# Tuning a nanobody against a Penicillium UBC domain

The target was a UBC core domain-containing protein from Penicillium.

Target sequence: MAEGRIEKELNSVTRNPPSEYTATSEKDAFHWAVTMQAPIQTPYEGRALQLSVSFPEAYPFDAPKVAFTSRVYHLNVDAKGEIRLNTLQDKWAPNMNMHETLLSIHKLLIEPNPASPADSEIEKLWKSDREAYNRKAMDTVR

Starting nanobody, numbered sequentially along the chain: QVQLVESGGGLVQAEGSLRLSCLVSGDTFSLGLVGWYRQAPGKQREFVARILPDGKIKYADSVRGRFTISKDNSKKTLYLQMGSLQPEDTAVYYCRLASEYSYWGQGTQVTVSS

Backbone model:
């Protein structure tokens, strides 16, 4: 059940690749490695960001786990690379899919969400000194 | 319109028991995942127990052996029998239905006194 859905989703994005990312199976069908092209006009511009996806056995009823495996300094990303995005948490619904989820993450890099900060120190810097925040984001992703 | 209404929460002493109910309106009850989640003050909502459409059940490790999830498709009602309650079980308990969409109830407070 879950494996068949996951395979269909992977085939969909492999046959018609989006410009924002590429995805491949990793150690098995329940794990993807994702390379995301950082959006222009962000501190990450020009970088390829790495993410991991782990699907639960109850997929698509439960949300996938998605985390950056590259170092990313961002208002909505914690020190472990986990992403504070409500559609990965309370707002996940079975009619959603990984393509939409990865596009939402790409958009989150462009538009940080101050309602869902992942780290109090990053939040403080983002509010008090946006240039210093951007500089740290640029320096970290190297 | 899908609505979920929890009931059965309250104040109980440690080692006590409570039974939560969640009445679900709408036709998709038997087609989706149904489950219980909880949120203690200052924490993120966490998984407690769920039933898949095929009947497969899963519990969080912290409640295994103490809580029992069940459902009655004819009454469109999800249940959570909570036994051996501890102060750490204090939280707002939410019912969830995940079919095409995810639906949540408003929550019912469970408070376990020491």
């Amino acid at each position: 059940m879950a494996e068949g859905r996951i395979e269909k989703e992977l085939n969909s994005v492999t046959r018609n690749p989006p410009s924002e990312y590429t995805a491949t199976s990793e150690k098995d069908a329940f794990h993807w490695a994702v390379t995301m092209q950082a959006p222009i006009q962000t501190p990450y511009e020009g970088r390829a960001l790495q993410l991991s996806v782990s699907f639960p056995e109850a997929y698509p009823f439960d949300a996938p786990k998605v985390a950056f495996t590259s170092r990313v300094y961002h208002l909505n990303v914690d020190a472990k690379g986990e992403i504070r995005l409500n559609t990965l948490q309370d707002k996940w619904a079975p009619n959603m899919n990984m393509h939409e989820t990865l596009l939402s993450i790409h958009k989150l890099l462009i538009e940080p969400n101050p309602a869902s900060p992942a780290d109090s120190e990053i939040e403080k810097l983002w509010k008090s000194d946006r240039e210093a925040y951007n500089r740290k984001a640029m320096d970290t992703v190297r | 319109q899908v609505q979920l209404v929890e009931s059965g929460g309250g104040l109980v002493q440690a080692e006590g028991s409570l039974r939560l109910s969640c009445l679900v309106s709408g036709d998709t009850f038997s087609l989706g995942l149904v489950g219980w989640y909880r949120q203690a003050p200052g924490k993120q909502r966490e998984f407690v127990a769920r039933i898949l459409p095929d009947g497969k059940i899963k519990y969080a490790d912290s409640v295994r052996g103490r809580f029992t999830i069940s459902k009655d498709n004819s009454k469109k009602t999800l249940y959570l029998q909570m036994g051996s309650l501890q102060p750490e079980d204090t939280a707002v308990y939410y019912c969830r239905l995940a079919s095409e969409y995810s639906y949540w109830g408003q929550g019912t407070q469970v408070t376990v006194s020491s």

All structures and outcomes here are computed predictions, and none was checked by experiment.

## 1. G32F and Y101P

In the binder's CDR1, G32 grazed the target's F61, while Y101 in CDR3 rested against the target's N95. Together, the changes were predicted to impair binding. The candidate could not be placed reliably on the target. Replacing glycine or introducing proline restricts a loop's backbone, so either change might have been responsible. The starting nanobody remained the working design.

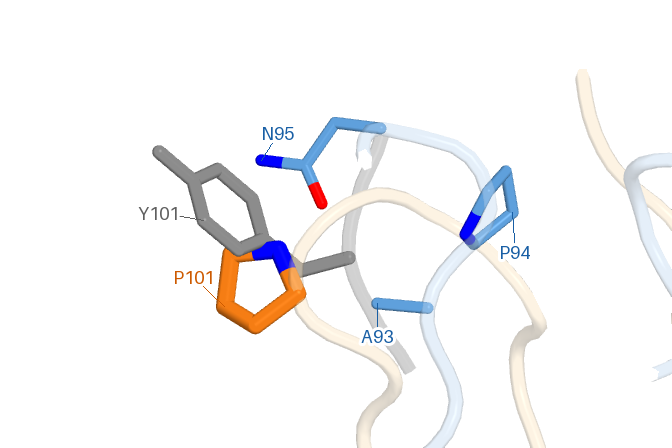
Y101P is shown near target A93, P94 and N95, with the variant laid onto the earlier design's pose, the old side chain gray, the new one orange and target residues blue. Here and below, any dashes link polar atoms that lie close in one sampled model; the text follows the consensus of the predictions, so the two can differ.

## 2. S99V

S99 in CDR3 made only light contact with the target's F61 and P94. The predicted result of S99V was a gain over the working design, and the change was kept.

Valine touched the same residues just as lightly. Binder P53 gained contact with target M1, while binder A98 left target P94 and binder S102 lost its hold on target W92 and A93. These shifts did not clearly explain the gain, though a branched, nonpolar side chain may have suited the nearby rings or steadied the loop.

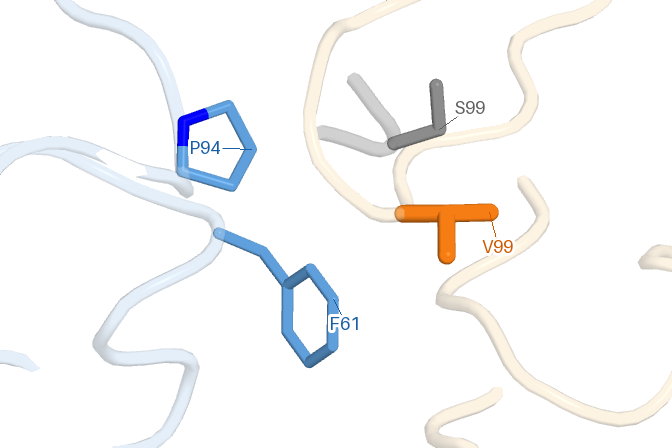
S99V is shown with target F61 and P94.

## 3. R50T and V99R

R50 in CDR2 formed a salt bridge with the target's E57, and V99 brushed the target's F61 and P94. Relative to the working design, this candidate was predicted to bind worse and was dropped. No dependable complex emerged. Removing a charge pair and putting a charge beside nonpolar rings were both plausible costs, but they could not be separated.

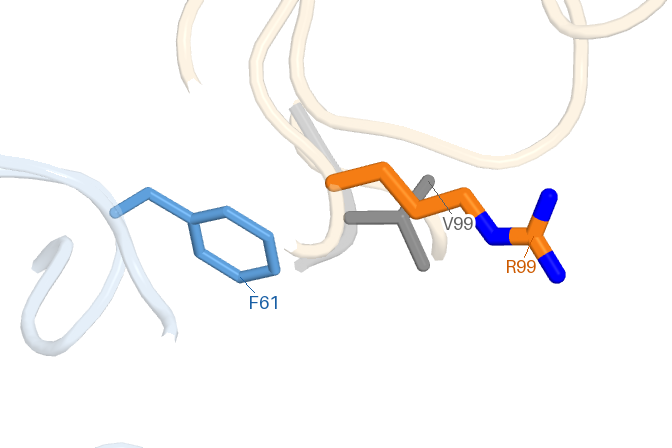
V99R is shown with target F61.

## 4. L52V

L52 in CDR2 lay against the target's A58. L52V was predicted to impair binding severely, so leucine stayed. The candidate's position on the target was uncertain. Valine is a carbon shorter and may have offered too little reach in this setting.

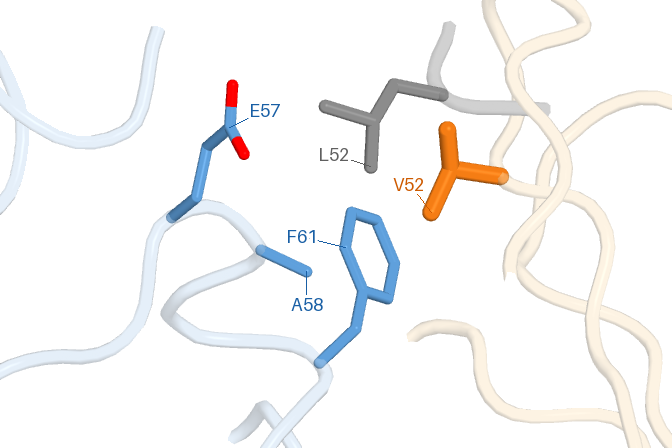
L52V is shown with target E57, A58 and F61.

## 5. E100R and S102N

In CDR3, E100 shared a backbone-to-backbone hydrogen bond with the target's N95, and S102 skimmed the target's P94. Predicted binding for the pair showed a gain, and both changes entered the working design.

R100 kept the backbone bond and also leaned against N95, while N102 hydrogen-bonded to the backbone of target W92. Contacts from binder P53 to target M1 and from binder A98 to target F61 disappeared. A closer fit along the target's W92–N95 loop may have outweighed those losses, though neither change could be credited alone.

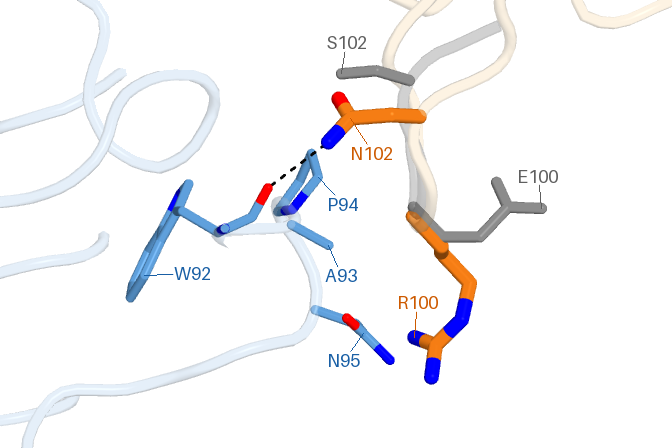
E100R and S102N are shown with target W92, A93, P94 and N95.

## 6. L52V

With the revised CDR3 in place, binder L52 still rested on the target's A58. Relative to the working design, L52V was expected to bind far worse and was set aside.

Valine only grazed target A58 and F61. Binder R96 lost its hydrogen bond to the F61 backbone and its salt bridge with target D62, which paired with binder R50 instead. Binder R45 reached target D90 but came close to the like-charged K91. Looser packing and that repulsion may have contributed to the loss.

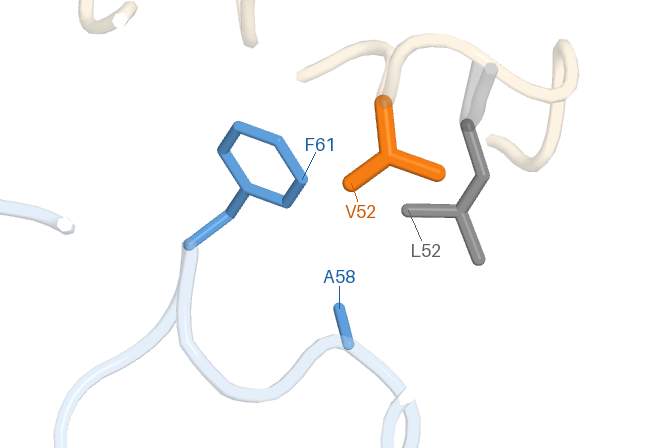
L52V is shown with target A58 and F61.

## 7. L33S

L33 in CDR1 sat against the ring of the target's F61. L33S was predicted to improve binding and was carried forward.

Serine still contacted F61, but the surroundings shifted. In the binder's framework, Y37 settled against target D90 and R45 formed a salt bridge with it. Binder R50 paired with target D62, while binder R96 released D62 and the F61 backbone. The smaller side chain may have let the nanobody sit more favorably. Similar salt bridges had appeared in candidate 6, so they were unlikely to be the whole explanation.

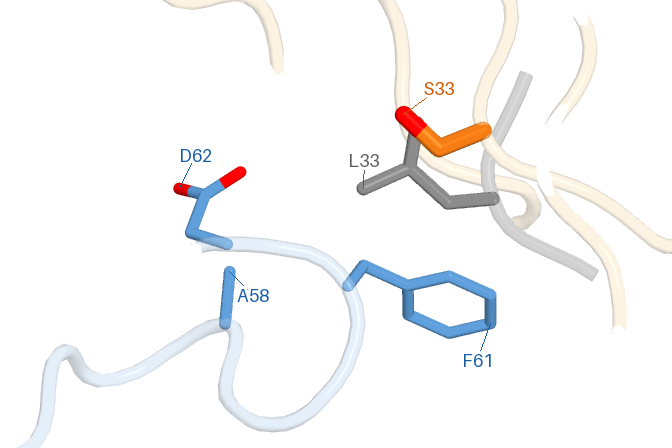
L33S is shown with target A58, F61 and D62.

## 8. L31I and A98V

L31 in CDR1 lightly touched the target's F61, and A98 in CDR3 nestled against the target's P94. The predicted result was a large loss relative to the working design, and neither change was kept. No reliable arrangement was found. Both new side chains branch close to the backbone, which could have disturbed either loop, and valine may have crowded P94.

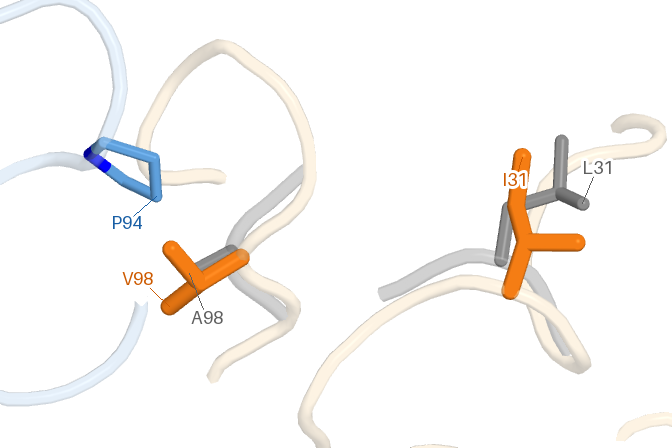
A98V and L31I are shown with target P94.

## 9. Y101S

Binder Y101 lay against the target's N95. Relative to the working design, Y101S was predicted to bind about the same, so tyrosine stayed. Serine hydrogen-bonded to N95, and binder Q44 gained a hydrogen bond to target S116. These polar contacts may have offset the missing ring, which appeared dispensable.

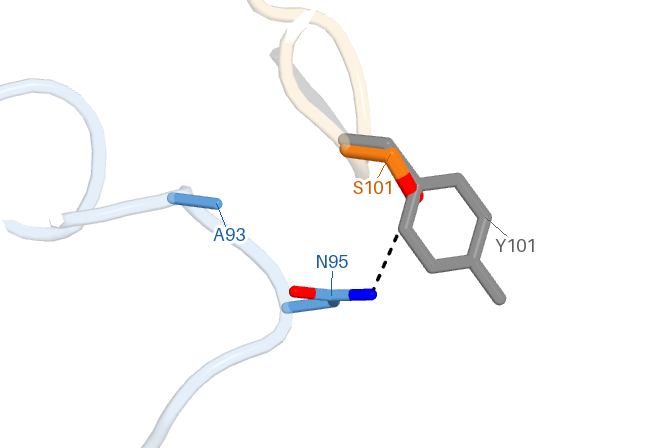
Y101S is shown with target A93 and N95.

## 10. N102R

Binder N102 hydrogen-bonded to the backbone of the target's W92 and fitted against its A93. N102R was expected to weaken binding greatly and was discarded. The candidate had no trustworthy placement. Serine and asparagine had each reached that backbone, so arginine may have been too long, or its charge unwelcome near target K91.

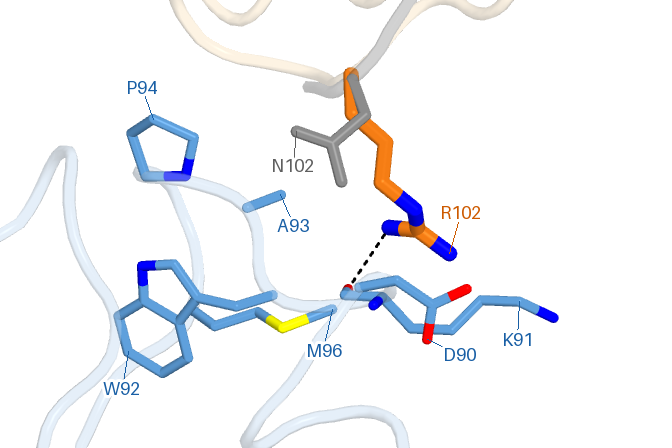
N102R is shown with target D90, K91, W92, A93, P94 and M96.

## 11. R100Q

Binder R100 held the target's N95 through a hydrogen bond between their backbones. Predicted binding for R100Q fell below that of the working design, so arginine remained. Glutamine preserved the bond, as glutamate had, leaving the loss unexplained by contacts. Arginine's length or positive charge may have mattered.

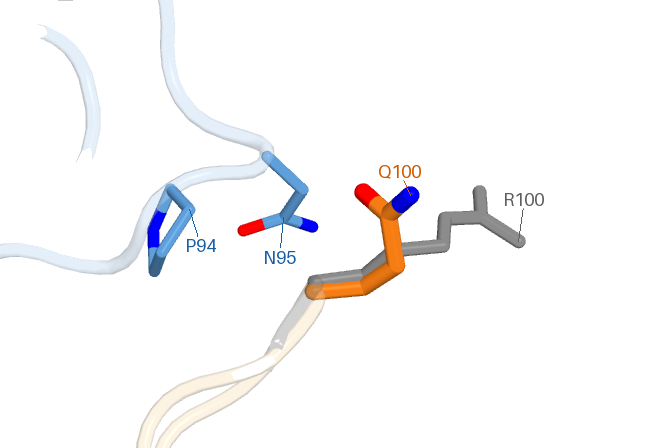
R100Q is shown with target P94 and N95.

## 12. T28G and L52V

T28 in CDR1 had no persistent contact with the target, while binder L52 now lay against both target A58 and F61. Relative to the working design, this candidate was predicted to bind better, and both changes were adopted.

G28 made no lasting contact either, and V52 retained F61 but lost A58, so the contacts did not explain the gain. L52V had been strongly disfavored twice, but this candidate also carried S33 and G28. The room left by serine or the flexibility of glycine may have accommodated valine, or T28G may have supplied the benefit itself.

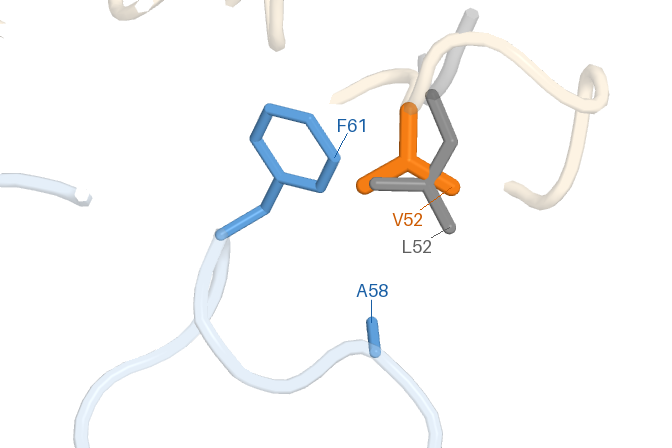
L52V is shown with target A58 and F61.

## 13. R50H

Binder R50 formed a salt bridge with the target's D62. R50H was predicted to impair binding sharply and was not retained.

Histidine made a hydrogen bond to D62 instead. Binder K58 picked up a salt bridge with D62 and binder R96 regained the target's F61 backbone, but binder V52 lost contact with F61. Shorter and mostly uncharged, histidine seemed a poor substitute for arginine, even with neighbors compensating.

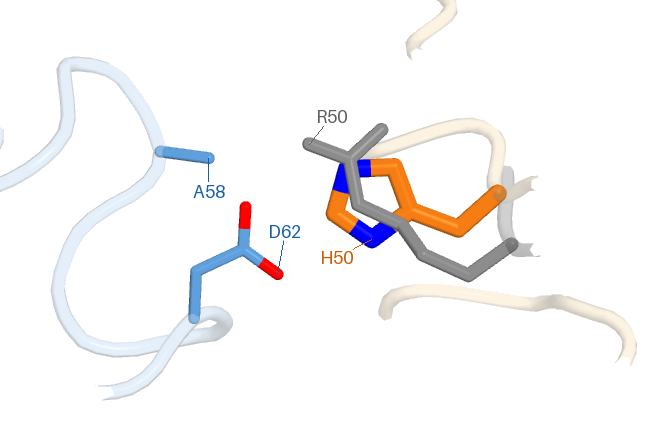
R50H is shown with target A58 and D62.

## 14. V99A

Binder V99 still only brushed the target's F61 and P94. The predicted outcome of V99A was a large loss, and valine stayed. The complex could not be modelled with confidence. Since valine had also outperformed serine, its branched bulk may have supported CDR3's shape more than its light contacts suggested.

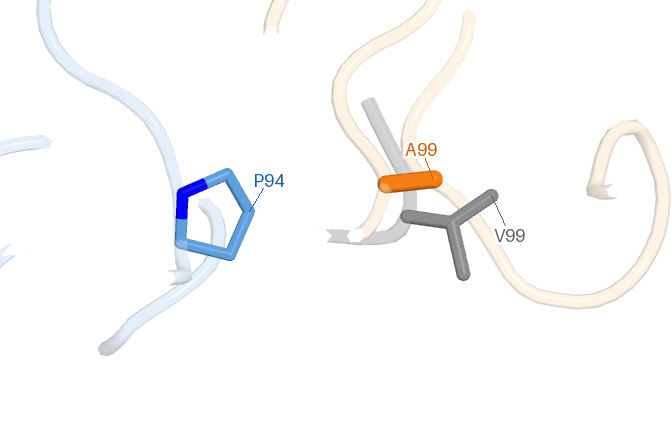
V99A is shown with target P94.

## 15. Y101R

Binder Y101 continued to rest on the target's N95. Relative to the working design, Y101R was expected to bind about equally well and was not adopted. Arginine merely skimmed target A93 and N95. Together with Y101S, this suggested that close side-chain packing mattered little here.

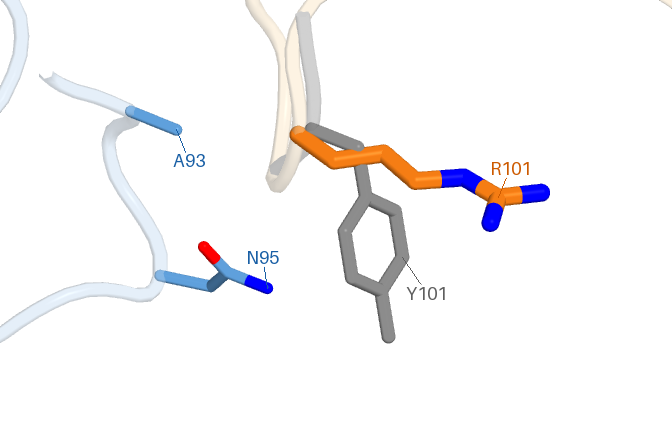
Y101R is shown with target A93 and N95.

## What the predictions favored

Candidate 12 was the best overall, combining T28G, L33S, L52V, S99V, E100R and S102N. It had a confidently modelled interface and was predicted to bind far better than the starting nanobody.

Final sequence: QVQLVESGGGLVQAEGSLRLSCLVSGDGFSLGSVGWYRQAPGKQREFVARIVPDGKIKYADSVRGRFTISKDNSKKTLYLQMGSLQPEDTAVYYCRLAVRYNYWGQGTQVTVSS

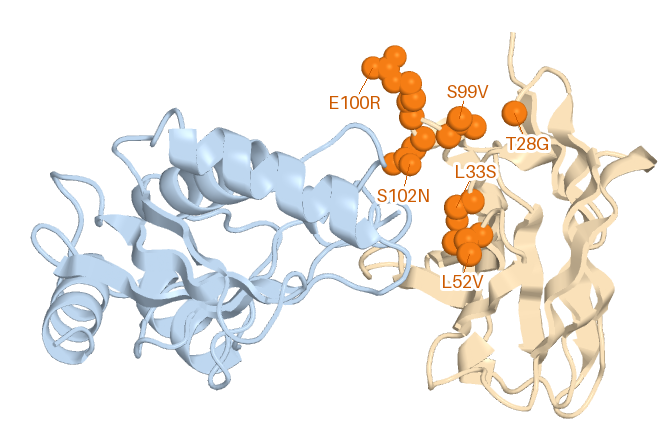
The whole final complex is shown with the target pale blue, the binder pale orange and the side chains that differ from the start as orange spheres.

The predictions favored a binder that engaged two loop regions of the target. In the first, binder S33, V52 and P53 surrounded target F61, while binder R50 and K56 paired with the acidic D62 and E57. A small side chain was preferred at binder position 33 and arginine at 50. Valine at 52 was favored only alongside S33 and G28.

In the second region, framework Y37 and R45 met target D90, and CDR3 followed the target's W92–N95 stretch. Binder R96 and N102 hydrogen-bonded to the W92 backbone, N102 also touched A93, A98 fitted against P94, and the R100 backbone bonded to N95. The preferred binder side chains were valine at 99, arginine at 100 and a compact polar residue at 102, while 101 tolerated tyrosine, serine or arginine.

The predictions argued against histidine at binder position 50, alanine at 99, glutamine at 100 and arginine at 102. The pairs G32F/Y101P, R50T/V99R and L31I/A98V were also disfavored, although their individual changes were never tried alone.